# Shaping a nanobody against a bacterial DinB family protein

The surface this nanobody covers on its target, a bacterial DinB family protein, combines a largely hydrophobic patch of helices with neighbouring loops, and charged side chains line its rim.

Target sequence: MNTDFLRNQLRMSGWFLDQALAGITHEASLHPTPTGQTINWLVGHLADARGGALALLSGERSWPDAELALYKRGADSLDPARALPLSELTRRFASVQEPLLQHLKSLTDERAAQKAPFSPSGNPEETVGSLMGVLAFHEVYHVGQVGLLRRWAGLARVV

Starting nanobody: QVQLQESGGGLVQAGGSLRLSCAASGRTFGLIIMGWFRQAPGKEREFVATISRKNGGTYYTDSVKGRFTISRDNAKNTVYLQMNSLKPDDTAVYYCAAAKSWGWSPDSPVEYDYWGQGTQVTVSS

Predicted starting complex, target first:
């Protein structure tokens, strides 16, 4: 499968997240927001999703699944006292990027066409390949939320 | 609100087979994933298998691959777990789980919104 566009999109969302977090402290990342989501939760949620996508492609997790349990869809509201440091969440998100891009670059047409083990959107035609497209959408969606919350907190916009 | 009801548990000799069923009722439209977890005495609840309701994609924990098969009947809002070549280590309470929203860890219990009461599976030596 040619994954050039997909890999470029994931690099861009990684770059944008890094810019969107510039000047945001751990404490600021936990401030209450109008949506109920915090920047801290969103970054952990992005890291958890990237980690899950890499695990699907590589067969190995980058960290024990339970370590980001507070950041999964369906978790209770994030208790600030239990939140991981923003720097740790950012480190995890970033650490997955190059291994993920390498697995996507070497993704065979056969593997990409296999049925996905789940379909977040309920797509009856979801494959391993199309699921990585869902990851790219997921990143743009949530990084956009981080950018918006950054501006709500009074910081300069990214672009 | 969704209710999940498991059935088909019981006592079986090692090497035997069982078929579990989980019927979903109530407001079941929008369920996107259903699956099975199990909990042995003194252990954490662990993932067994999951199936996507729309594309039929499946995922299994390593210890059951080749022995267990998850399947679905969407018209009946039911999933099945065919368990073959059962081992004493498969002894546990088996729980059905379902979710209406998506995540990236279908093997994580926190991503499931609805749970059944469980059905006991006992595999004797």
């Amino acid at each position: 499968m040619n994954t050039d566009f997909l890999r470029n999109q994931l690099r861009m969302s990684g770059w944008f997240l890094d810019q969107a977090l510039a000047g945001i402290t751990h404490e600021a990342s936990l401030h209450p927001t109008p949506t109920g989501q915090t920047i801290n939760w969103l970054v952990g949620h992005l890291a958890d999703a990237r980690g899950g996508a890499l695990a699907l492609l590589s067969g190995e997790r980058s960290w024990p699944d339970a370590e980001l349990a507070l950041y999964k869809r369906g978790a209770d509201s994030l208790d600030p006292a239990r939140a991981l440091p923003l720097s740790e969440l950012t480190r995890r998100f970033a650490s997955v990027q190059e291994p993920l891009l390498q697995h996507l670059k070497s993704l065979t047409d056969e593997r990409a066409a296999q049925k996905a083990p789940f379909s977040p959107s309920g797509n009856p035609e979801e494959t391993v390949g199309s699921l990585m497209g869902v990851l790219a959408f997921h990143e743009v969606y949530h990084v956009g939320q981080v950018g918006l919350l950054r501006r709500w907190a009074g910081l300069a916009r990214v672009v | 609100q969704v209710q999940l009801q498991e059935s088909g548990g019981g006592l079986v000799q090692a090497g035997g087979s069982l078929r579990l069923s989980c019927a979903a009722s109530g407001r079941t439209f929008g369920l996107i994933i259903m699956g099975w977890f199990r909990q042995a005495p003194g252990k954490e609840r662990e993932f067994v298998a999951t199936i996507s309701r729309k594309n039929g994609g499946t995922y299994y924990t390593d210890s059951v691959k080749g022995r267990f098969t998850i399947s679905r009947d969407n018209a009946k809002n039911t999933v099945y777990l065919q368990m073959n070549s059962l081992k004493p280590d498969d002894t546990a309470v088996y729980y059905c789980a379902a979710a209406k929203s998506w995540g990236w860890s279908p093997d994580s219990p926190v991503e499931y919104d609805y749970w059944g009461q469980g059905t006991q599976v006992t595999v004797s030596s």

All structures and binding outcomes here come from computation, not experiment. Residues are numbered sequentially along each chain, without an antibody numbering scheme. Every change is made in the nanobody, and each variant is compared with the reference, the best design so far.

## G57A

Problem: Gly57 in CDR2 only grazes target Lys115, Ala116 and Pro117. What does adding a methyl group do, together with K100R at a CDR3 lysine with no lasting target contact?

Solution: Predicted binding is weaker, and the variant has no reliable pose. The loop may need glycine's flexibility, but the two changes cannot be separated.

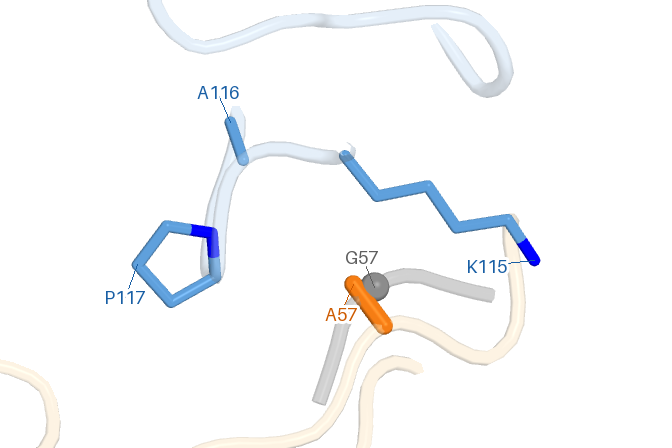
G57A near target Lys115, Ala116 and Pro117, with the old side chain gray, the new one orange and target residues blue. Here and below, any dashes link polar atoms that lie close in one sampled model; a bond that most other predictions lack is treated as absent in the text.

## I32A and A99V

Problem: Neither Ile32 in CDR1 nor Ala99 in CDR3 keeps contact with the target. What if the first shrinks and the second grows?

Solution: The variant scores below the reference and cannot be placed with confidence. The contacts do not explain the loss.

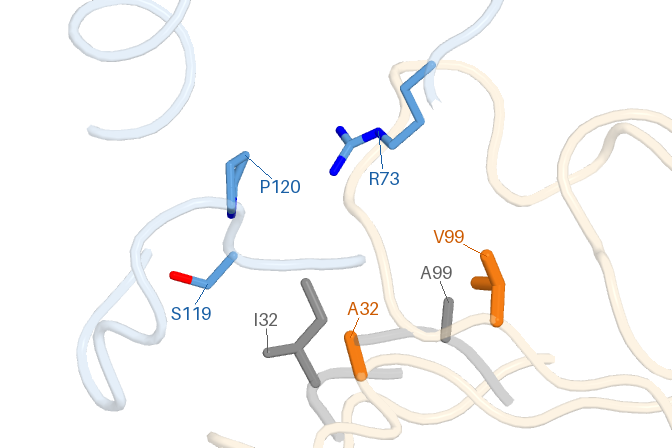
I32A and A99V, with target Arg73, Ser119 and Pro120.

## D107W

Problem: Asp107 in CDR3 forms a salt bridge with target Arg61 but lies near the like charge of target Asp65. How does a large, neutral ring compare?

Solution: The change is expected to enhance affinity, and this variant becomes the reference. Trp107 rests against target Gly52, Ala55, Leu56, Arg61 and Asp65, and hydrogen bonds to Asp65. Covering helix surface and removing the repulsion probably outweigh the lost salt bridge.

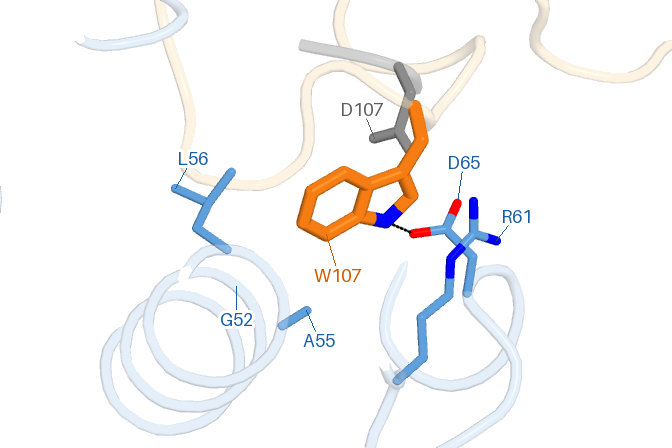
D107W beside target Gly52, Ala55, Leu56, Arg61 and Asp65.

## S52F

Problem: Ser52 in CDR2 just brushes target Pro117. What happens with phenylalanine here?

Solution: Predicted binding is much weaker, with no dependable pose. The ring may be too bulky for the space beside the target loop.

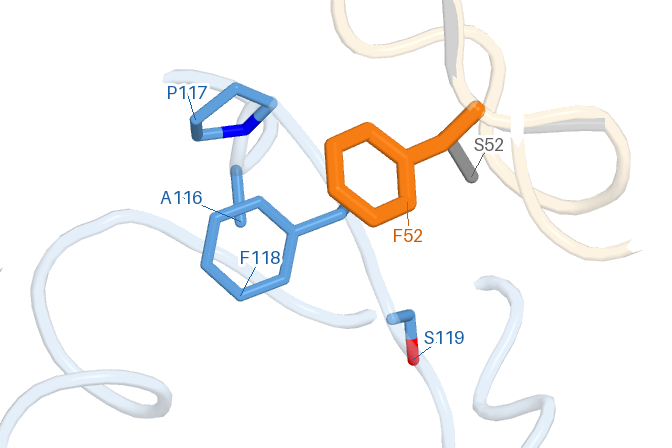
S52F laid onto the reference's pose, with target Ala116, Pro117, Phe118 and Ser119.

## I32M

Problem: Ile32 has no persistent partner on the target. How does flexible, unbranched methionine fare in its place?

Solution: It scores far below the reference, and its placement is uncertain. With no direct contact to lose, an effect on the nanobody's own loops is possible.

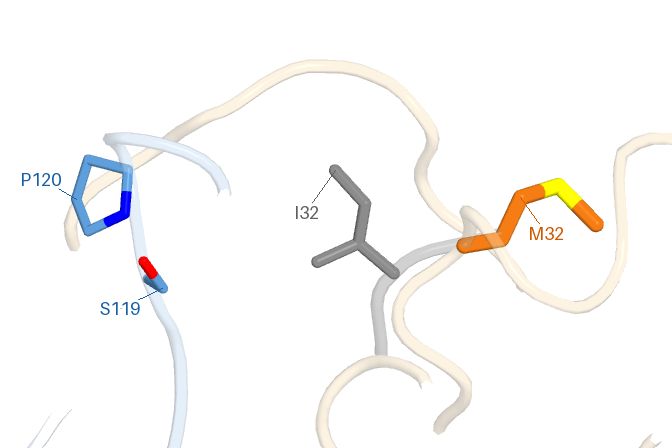
I32M with target Ser119 and Pro120.

## I32E and T58Y

Problem: Ile32 makes no regular target contact, and Thr58 in CDR2 skims target Pro117. What do a negative charge and an aromatic ring bring?

Solution: The predicted effect is negative. Glu32 finds no steady partner, and Tyr58 still only skims Pro117. The contacts reveal neither a cause nor which change is responsible.

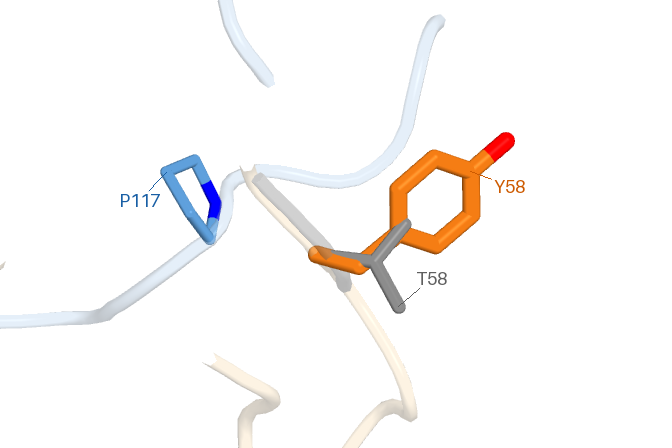
T58Y near target Pro117.

## W104Y and W107I

Problem: In CDR3, Trp104 nestles among target Ala49, Phe118, Leu131, Val134 and Leu135. Trp107 covers target Gly52, Ala55, Leu56 and Arg61 and hydrogen bonds to Asp65. What follows if both become smaller?

Solution: This variant is expected to be a much weaker binder, and no convincing pose emerges. Tyrosine is smaller and more polar, while isoleucine has no side-chain hydrogen bond to offer, so either change could be costly.

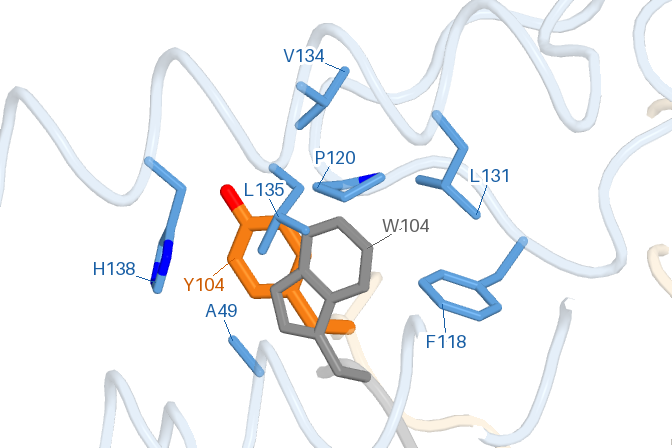
W104Y among target Ala49, Phe118, Pro120, Leu131, Val134, Leu135 and His138.

## I32L

Problem: Ile32 stays out of steady contact with the target. What does its isomer leucine do?

Solution: Predicted binding is far weaker, with no reliable pose. All four variants replacing Ile32 score below their reference, two of them with no other change. Isoleucine's particular shape may support the binding loops, though the contacts cannot show this.

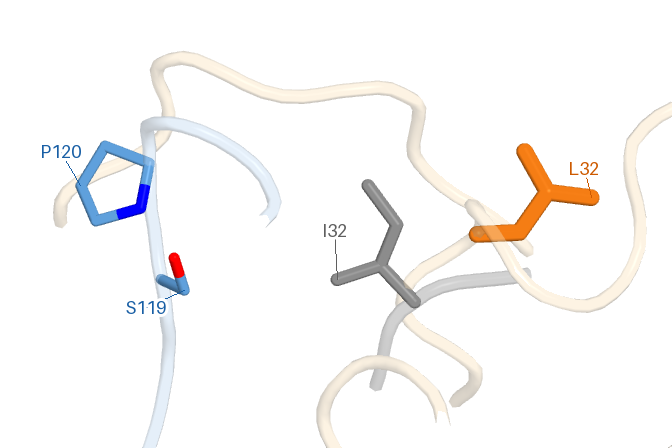
I32L with target Ser119 and Pro120.

## I51F and W107I

Problem: Ile51 in CDR2 has no lasting target contact, whereas Trp107 lies across target Gly52, Ala55, Leu56, Arg61 and Asp65. What if the first gains a ring and the second loses its rings?

Solution: The pair is expected to reduce affinity sharply, and the pose is uncertain. Both variants carrying W107I fare badly, which suggests that the tryptophan matters, but neither isolates that change.

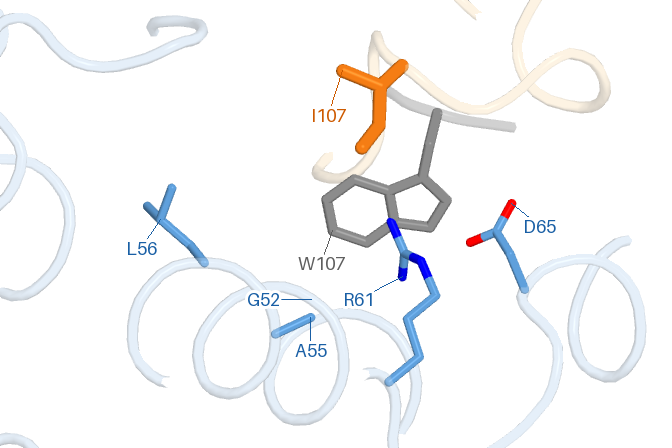
W107I beside target Gly52, Ala55, Leu56, Arg61 and Asp65.

## V110G

Problem: Val110 in CDR3 leans on target Ala69 and Lys72. What does removing its side chain do?

Solution: The predicted effect is strongly negative, and the variant cannot be placed reliably. Glycine likely gives up nonpolar contact and loosens the loop.

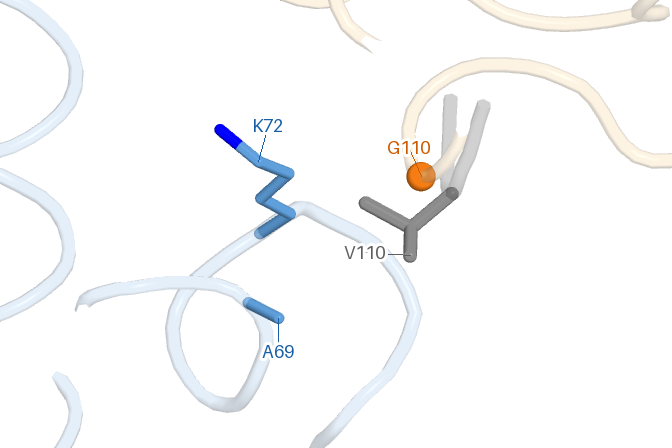
V110G with target Ala69 and Lys72.

## S52D and S101E

Problem: Ser52 lightly touches target Pro117, and Ser101 in CDR3 hydrogen bonds to target Arg73. How do two acidic side chains compare?

Solution: The variant scores above the reference and replaces it, carrying both changes forward. Asp52 contacts target Phe118 and hydrogen bonds to the backbone of target Ser119, while Glu101 forms a salt bridge with Arg73. The nanobody's Asn55 gains contact with Phe118 but loses a hydrogen bond to the backbone of target Glu126. Better polar pairing is a plausible reason, though neither change can take the credit alone.

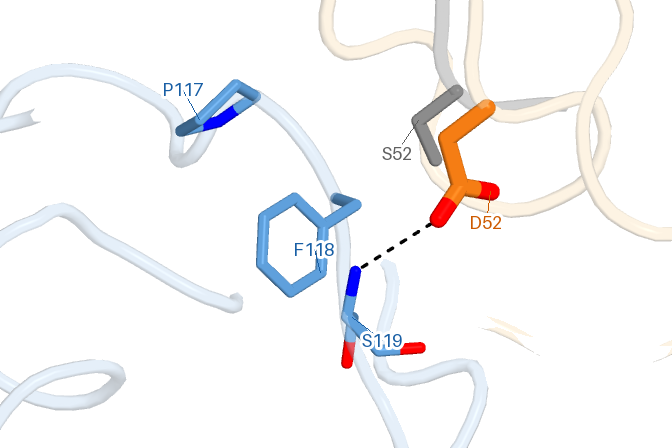
S52D beside target Pro117, Phe118 and Ser119.

## D52G

Problem: Asp52 meets target Phe118 and the backbone of Ser119. What happens with glycine instead?

Solution: Predicted binding is much weaker, with no trustworthy pose. Since phenylalanine also scores poorly here, the position seems to suit a short polar side chain.

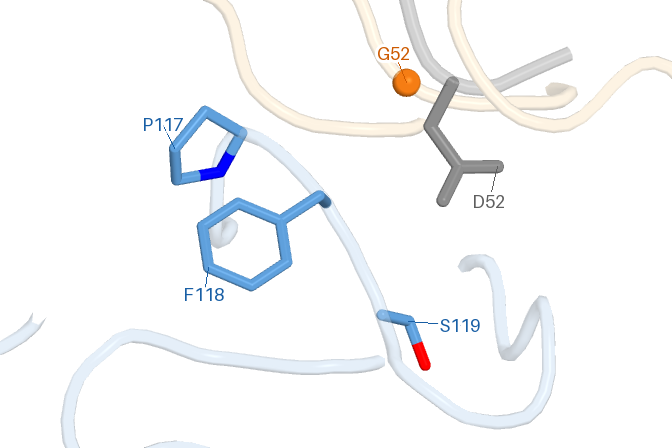
D52G beside target Pro117, Phe118 and Ser119.

## Y112W

Problem: Tyr112 in CDR3 makes only marginal contact with target Arg73. What does a larger ring do?

Solution: The change is expected to reduce affinity. Trp112 remains marginal. Elsewhere, the nanobody's Ser105 and Trp107 gain packing against target Lys72 and Asp65, respectively, but its Asn55 and Trp104 both lose target Phe118. The loops may shift unfavorably away from that ring.

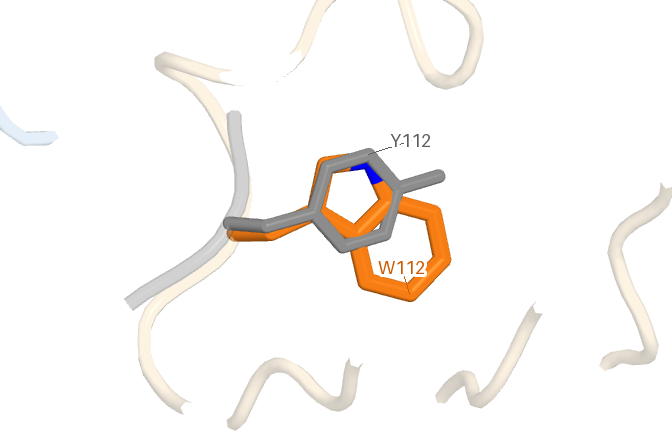
Y112W, with no target residue near enough to be drawn.

## N55T

Problem: Asn55 in CDR2 hydrogen bonds through its backbone to target Lys115, bonds to the backbone of target Ala116, and touches target Phe118, Ser119 and Pro124. How does shorter, branched threonine fare?

Solution: Predicted binding is stronger, and this variant becomes the reference. Thr55 keeps the Lys115 bond, gives up the Ala116 bond and lies against target Gly122, Asn123 and Pro124. A closer fit to this stretch of loop may make up for the lost contacts.

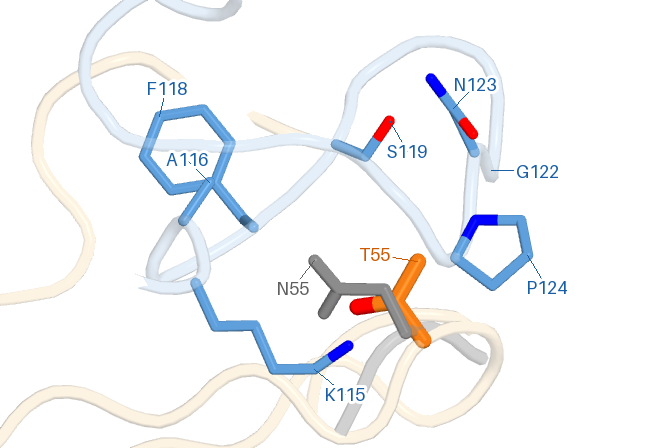
N55T with target Lys115, Ala116, Phe118, Ser119, Gly122, Asn123 and Pro124.

## W104R

Problem: Trp104 sits among target Ala49, Ala53, Phe118, Leu131, Val134 and Leu135. What does a long, positively charged side chain do here?

Solution: The variant scores far below the reference and has no credible pose. Burying a charge among these nonpolar residues is probably costly, and arginine lacks tryptophan's broad hydrophobic face.

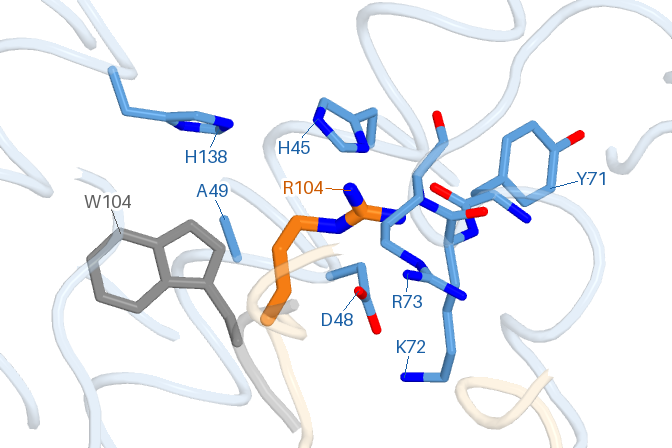
W104R laid onto the reference's pose, with target His45, Asp48, Ala49, Tyr71, Lys72, Arg73 and His138.

## The final design and what the target wants

The best design overall carries S52D, N55T, S101E and D107W. It is expected to be a much stronger binder than the starting nanobody, and its interface is modelled with confidence.

Final nanobody: QVQLQESGGGLVQAGGSLRLSCAASGRTFGLIIMGWFRQAPGKEREFVATIDRKTGGTYYTDSVKGRFTISRDNAKNTVYLQMNSLKPDDTAVYYCAAAKEWGWSPWSPVEYDYWGQGTQVTVSS

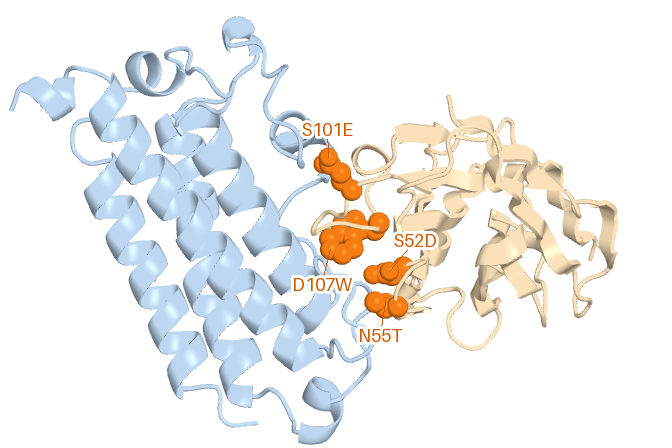
The final complex, with the target pale blue, the nanobody pale orange and side chains that differ from the start as orange spheres.

The predictions favor two tryptophans in CDR3. Trp104 fills the hydrophobic site around target Phe118, Leu131, Val134 and Leu135, while Trp107 covers the helix at target Gly52, Ala55 and Leu56 and hydrogen bonds to Asp65. Nearby, the nanobody's Val110 supplies nonpolar contact with target Ala69 and Lys72.

Along the target loop from Lys115 to Pro124, they favor compact polar side chains: Asp52 reaching the Ser119 backbone and Thr55 lying against Gly122 to Pro124. Acidic residues appear to suit target Arg73, although Glu101 was never tested alone. In the final model it touches Arg73 and bonds to it through the backbone, while the nanobody's Asp113 makes the salt bridge.

The predictions argue against a positive charge at nanobody position 104, phenylalanine at 52, glycine at 52 or 110, and tryptophan at 112. They also favor keeping Ile32, which seems to matter despite having no steady contact with the target.